Minibinder variants against phytanoyl-CoA dioxygenase

Target, phytanoyl-CoA dioxygenase (possibly a single domain): MRARLADRGYARWDGRLDAAACDALADLFGHLPPDQPGLRIDPTRCAALAAYRAIAPTLIDLLGPRARPVRALLFDKRDGANWALGWHQDRTVEVAEWIDVPGFGPWTRKQDRLHVAPPIAVLTAMVTVRLHLDPVGPDNGPLHVAPGSHRLGVIAEAAIDAVVERCGSAVCLAEAGDIWFYATPILHGSARAASGRRRRVLQMDIAAADLPGGLRWAADAL

Starting minibinder, 89 residues: MVREIIREFSPDLRRRLLAAYREFRDTGKATHVRIRVTDPEDVALARRLAGSPYAPSIALNGDPNVVDLDLEPEDYAINGAVILRALTA

This is the structural model for those sequences.
């Protein structure tokens, strides 16, 4: 795991969630409005999941004993909520309080949750995981990544296409219970699904380090 | 309902939102777009929308009479289809 993430910036978990872990994970999606493709949730709820416990040893090996979910999103894609998402980097973290610290900003509220754009070093110390409840084939809007782009720091929007051309792209197909890991700053996106098949994904950002300057992850203040 | 709030936005704000969401749908490009809302009725509607699972991100600007809607790739993934449907219904 560690060598693959360091080199290419992404890897599939060597295991797979069993049916019981997938069923427990599916309960999180029961609170999504029927016509809403995504929802931000309290990341501390993720640490109690059987699915999280299954990957926790891998996350501790990668990041250290304090590795924990610091942000979590549900995606539930269906017909009518099926857009391509172009190449981008994840640029913000969810924090408890606004504290002015050099290199942190701009600040936003996302579903009434406080976010800030951190220095790239914060993102470079993080891993993002995607837990799949449904199969994702080539025609069902799979995740794609630009391998090695996680090393390039902040990539300006105007430079993204050129970077993807140089790095190439890799497609992250999945079966139910598969988990993809990626370095949080990696360039990624998803194709539009040709099918209307349901795609449920739990996305978590994982960090071990504390934030500087008295800033706290929202997860640590709950 | 949150969809009714979006329909009640001024024609100007609805046009600007529609242009942004249609461009994203049509191109798939993850372009960061900021829409500044200054009309008092639109500001009140935008604040009622805030905290909703449908709300766009709001950039913090310190002015109580202004709402900055901050459209990012993550927002399009979470709410784009719902907002576009409400704008075009």

The binder's fourth helix lies against target Arg40, Arg71, Leu73 and His88, and joins the second helix in packing on target Trp83. A binder loop runs along the target strand from Trp107 to Lys110. All structures and binding effects described here are computed predictions, not measurements.

1. A59L changes binder Ala59, a loop residue that only grazes target Trp107 and Thr108. Predicted engagement of the target intensifies, and the mutation is carried forward. Leu59 packs against target Pro106 and Thr108. The longer nonpolar side chain probably covers a patch of the strand that alanine is too short to reach.

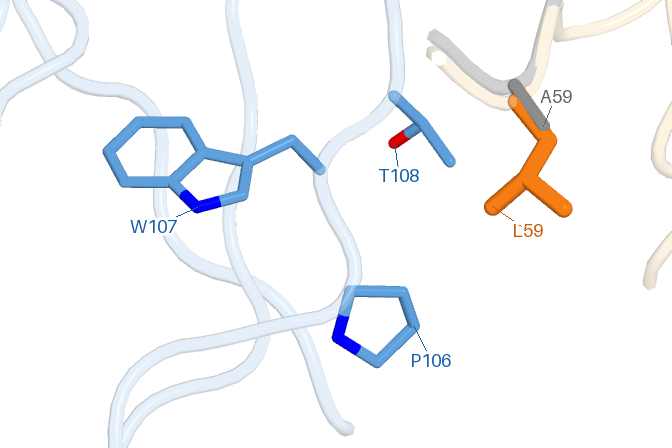
A59L beside target Pro106, Trp107 and Thr108, with the old side chain in gray, the new one in orange and target residues in blue. The close-ups each come from a single predicted structure, whose polar contacts are dashed; the text follows the consensus of the predictions, so the two can differ.

2. R25F and E72N are made together. Binder Arg25, in the second helix, rests on target Trp83, and loop residue Glu72 forms a salt bridge with target Lys110. The variant shows about the same predicted binding as the best design so far and is not kept. Phe25 still packs on Trp83, while Asn72 hardly reaches Lys110. Either both positions are tolerant or the effects cancel.

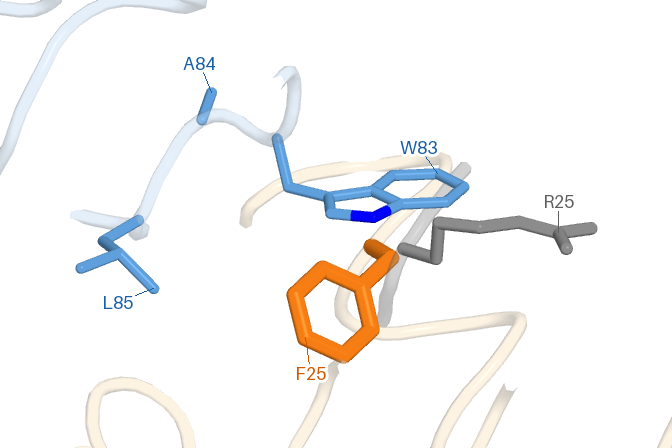
R25F with target Trp83, Ala84 and Leu85.

3. E74L and G80A both fall in the fourth helix. Binder Glu74 forms salt bridges with target Arg40 and Arg71 but sits near the like-charged Asp90, and binder Gly80 scarcely meets target Trp83. The pair renders the binder stickier toward the target in the prediction, and both are carried forward. Leu74 only brushes target Arg40, Leu73 and Phe75, while Ala80 packs on Trp83. Alanine may steady the helix, and leucine may relieve charge repulsion at the cost of the salt bridges, but neither is tested alone.

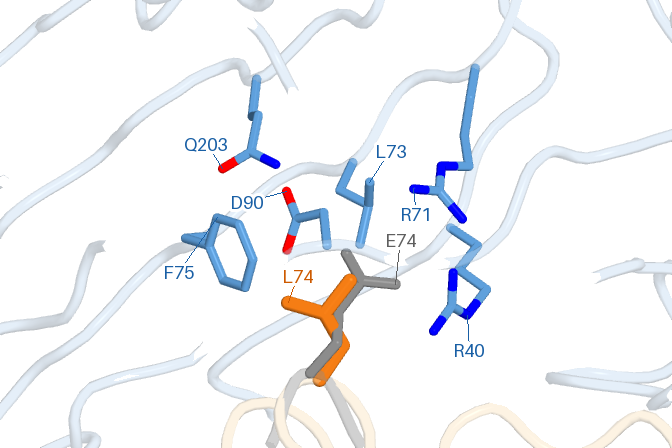
E74L among target Arg40, Arg71, Leu73, Phe75 and Asp90.

4. T31E and P53S alter two binder loop residues. Thr31 lightly touches target Glu157, and Pro53 packs against target Gln36, Leu39 and Gln111. Modelled engagement is comparable to the best design so far, which stands. Glu31 packs on Glu157 but brings like charges together, and Ser53 trades proline's packing for hydrogen bonding to Gln36. The gains and costs may roughly balance.

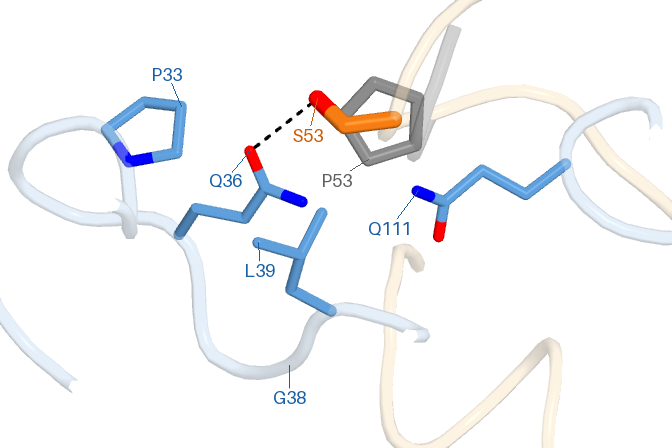
P53S near target Gln36, Leu39 and Gln111.

5. E8A replaces binder Glu8, which lies in the first helix and has no lasting contact with the target. The mutation does not appreciably alter predicted binding and is not kept. Ala8 makes no steady contact either, so the position is probably too far from the interface to matter much.

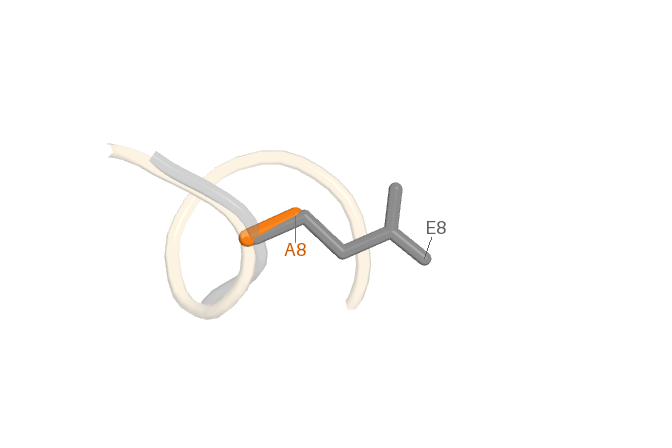
E8A, with no target residue near enough to be drawn.

6. Y54G removes a binder loop tyrosine that packs on and hydrogen-bonds to target Gln36. L74E restores glutamate in place of the leucine loosely touching target Arg40, Leu73 and Phe75. With both applied, contact with the target is predicted to strengthen, and this becomes the best design so far. Gly54 bonds to Gln36 through its backbone. Glu74, though again near target Asp90, pairs with target Arg71 and hydrogen-bonds to the backbone of Arg91 and Thr92 and to the Thr92 side chain. Binder Asp75 gains salt bridges to target Arg40 and Lys110, while Ala80 loses its packing on Trp83. Removing the ring may let this polar network settle. Position 74 has now changed in both directions in improved variants, so its surroundings or the partner mutations may explain the gains.

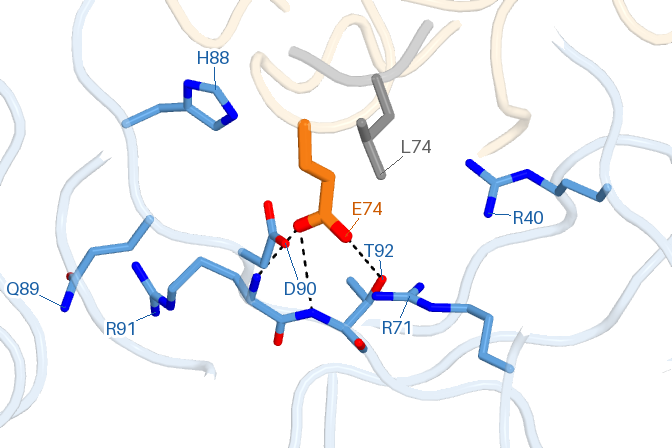
L74E with target Arg40, Arg71, Asp90, Arg91 and Thr92.

7. A77L and V82Q change the fourth helix, where binder Ala77 packs on target Phe75 and binder Val82 on target Pro37. Predicted engagement wanes, and the variant is dropped. Leu77 reaches target Leu85 as well as Phe75, and Gln82 leaves Pro37 to hydrogen-bond with target Asp35. Binder Glu74 loses its bond to the target Arg91 backbone, which suggests that one or both larger side chains shift the helix.

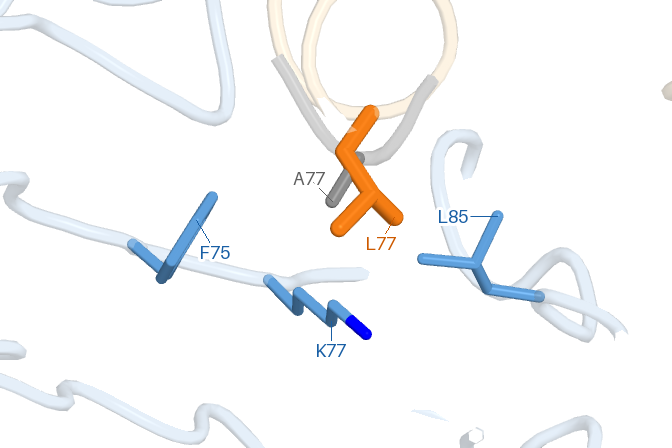
A77L with target Phe75, Lys77 and Leu85.

8. E72Q removes the charge from binder Glu72, a salt-bridge partner of target Lys110. The variant shows essentially unchanged predicted binding and is not kept. Gln72 hydrogen-bonds to the same lysine. Taken with the earlier variant containing Asn72, this suggests that the charge here is dispensable.

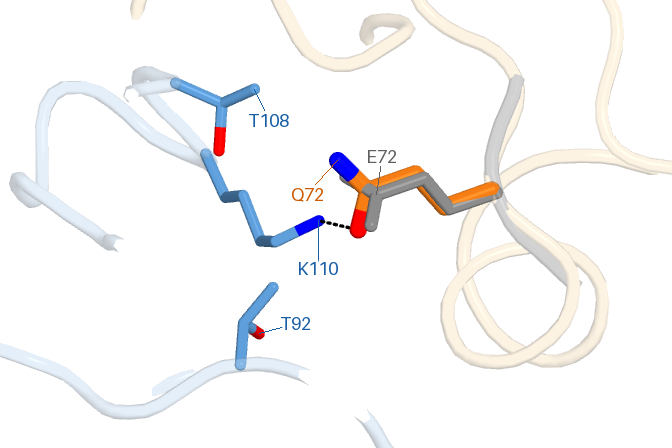
E72Q with target Thr92, Thr108 and Lys110.

9. G28Y puts an aromatic ring on binder Gly28, a loop residue whose backbone hydrogen-bonds to the backbone of target Gly86. It renders the modelled binder less sticky toward the target and is dropped. Tyr28 loses that bond and only skims target Gly86 and Trp87. Binder Phe24 also comes off target Trp83, and binder His32 loses its backbone bond to target Glu157. Glycine probably permits a close approach that the ring obstructs.

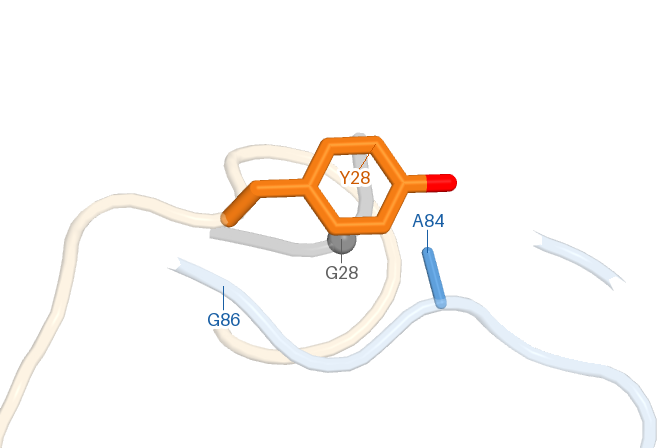
G28Y beside target Ala84 and Gly86.

10. L60P replaces binder Leu60, a loop residue that packs on target Trp98, Trp107, Thr108 and Arg109 and shares a backbone hydrogen bond with Trp107. Predicted engagement is reduced relative to the best design so far, so leucine stays. Pro60 retains only the packing on Trp98 and Thr108, and binder Leu59 loses target Pro106. Proline has no backbone NH to donate and a shorter reach, which likely undermines both the strand pairing and the nonpolar contact.

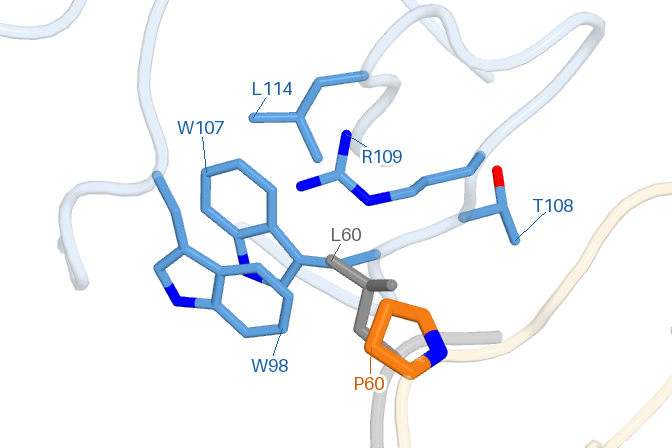
L60P with target Trp98, Trp107, Thr108 and Arg109.

11. A81V enlarges binder Ala81, which sits in the fourth helix against target Trp83. The mutation leaves predicted binding about where it was and is not kept. Val81 holds on to Trp83 and adds target Pro37 and the target's own Ala81. There appears to be room for a small branched side chain, but the extra contact brings no evident benefit.

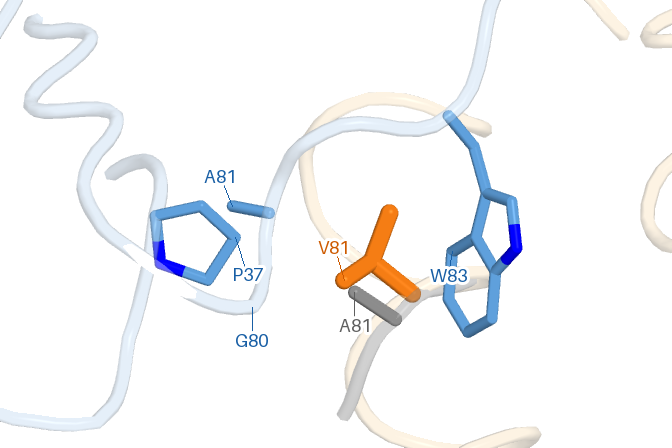
A81V with target Pro37, Gly80, Ala81 and Trp83.

12. I58N and P73R are combined. Binder Ile58, in a loop, pairs its backbone with that of target Arg109, and binder Pro73, early in the fourth helix, packs on target His88. When both are applied, contact with the target is expected to weaken greatly, and the variant is dropped. Asn58 keeps the backbone bond. Arg73 packs on target Gly86 and His88 and bonds to the Gly86 backbone, while binder Gly28 and His32 lose their bonds to target Gly86 and Glu157. Arginine may displace that binder loop, or losing isoleucine may loosen the binder's own packing; this variant cannot separate the two.

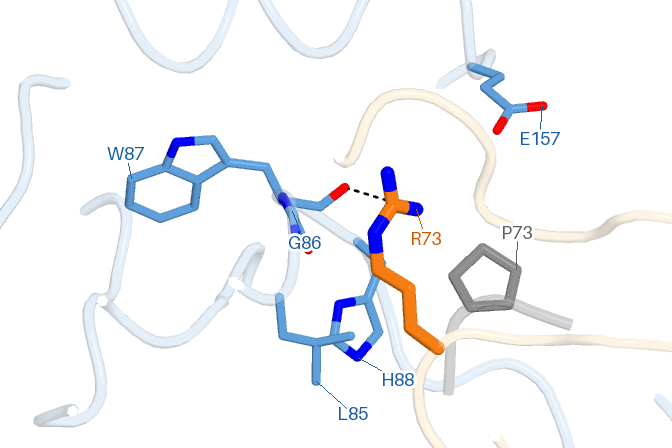
P73R with target Leu85, Gly86, Trp87, His88 and Glu157.

13. A77W and V82Q return to binder Ala77 and Val82, which rest on target Phe75 and Pro37 respectively. Predicted engagement declines, and neither mutation is kept. Trp77 spreads over target Phe75, Lys77 and Leu85, and Gln82 hydrogen-bonds to target Gln36. Binder Glu74 loses its bonds to the target backbone at Arg91 and Thr92. Bulk at 77 may move the helix, but both variants that enlarge it also carry V82Q, which could be responsible instead.

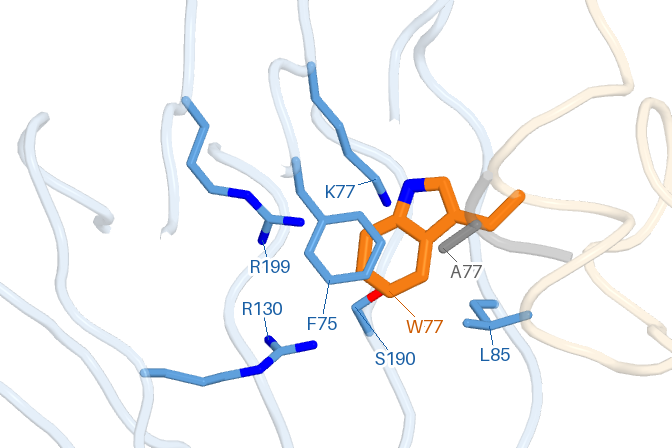
A77W with target Phe75, Lys77, Leu85 and Arg130.

14. G51R and V82F change binder Gly51, a loop residue in faint contact with target Gln111 and Asp112, and binder Val82, which packs on target Pro37. The variant shows poorer predicted binding and is dropped. Arg51 packs on Asp112 without forming a salt bridge, and Phe82 lies on target Asp35 instead of Pro37. Binder Gly54 and Glu74 lose their bonds to target Gln36 and Arg91 respectively. Either larger residue could be disturbing the fit.

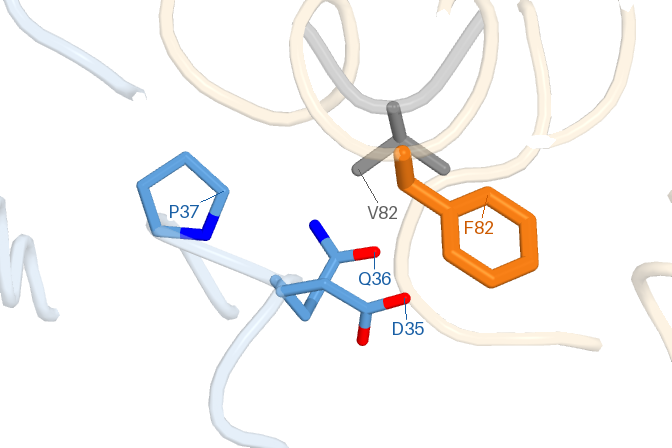
V82F with target Asp35, Gln36 and Pro37.

15. G51L and S57E lie in one binder loop, where Gly51 grazes target Gln111 and Asp112 and Ser57 hydrogen-bonds to target Lys110. Together they render the binder far less sticky in the prediction, and neither is kept. Leu51 packs on Asp112, and Glu57 gains a salt bridge to Lys110 and a hydrogen bond to target Thr108. However, binder Leu60 loses target Arg109 and binder Asp70 loses Thr108. The loop may need glycine's flexibility, or glutamate may crowd the strand, but the contacts alone do not explain so large a fall.

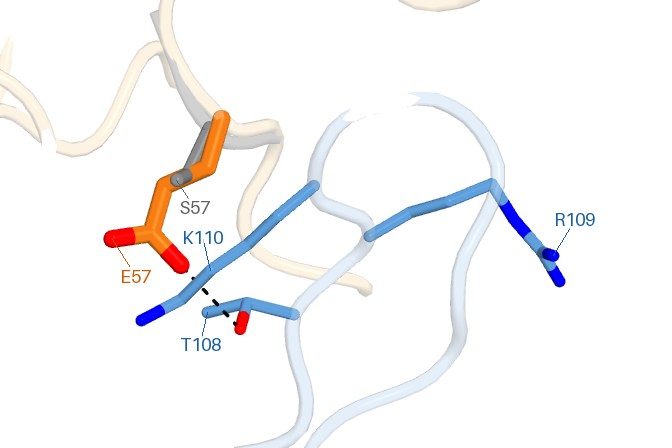
S57E with target Thr108, Arg109 and Lys110.

The best design overall is variant 6, which differs from the start by Y54G, A59L and G80A. It is predicted to bind far better than the starting design, and its modelled interface is a confident one.

Final sequence: MVREIIREFSPDLRRRLLAAYREFRDTGKATHVRIRVTDPEDVALARRLAGSPGAPSILLNGDPNVVDLDLEPEDYAINAAVILRALTA

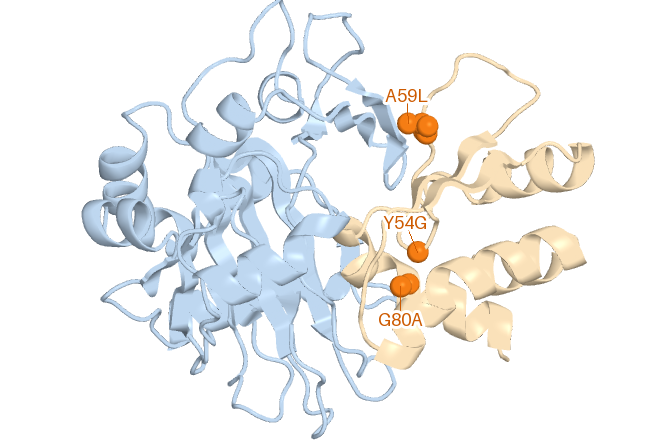
The whole final complex, with the target in pale blue, the binder in pale orange and the side chains that differ from the start as orange spheres.

Against this target, the predictions favor a binder loop that pairs its backbone with target Trp107 and Arg109 and carries nonpolar side chains at 59 and 60. Leu59, on target Pro106, is the only gain traced to a single mutation. They also favor glycine at binder position 28, close against target Gly86. Binder Phe24, Arg25, Ala81 and Leu84 cover target Trp83, and Ile78 packs on target Leu73 and Phe75. Acidic binder residues at 74 and 75 meet target Arg71, Arg40 and Lys110, although an improved variant also had leucine at 74. Gly54 and Ala80 are favored only as parts of combined changes, and binder positions 8, 72 and 81 tolerate the substitutions tried.

The predictions argue against proline at binder position 60 and a bulky ring at 28. With less certainty, since these changes came in pairs, they favor keeping binder Gly51, Ser57 and Ala77 small, Ile58 and Val82 nonpolar and no larger, and Pro73 in place. Added contacts from a larger side chain are best avoided when they come at the cost of backbone hydrogen bonds across the interface.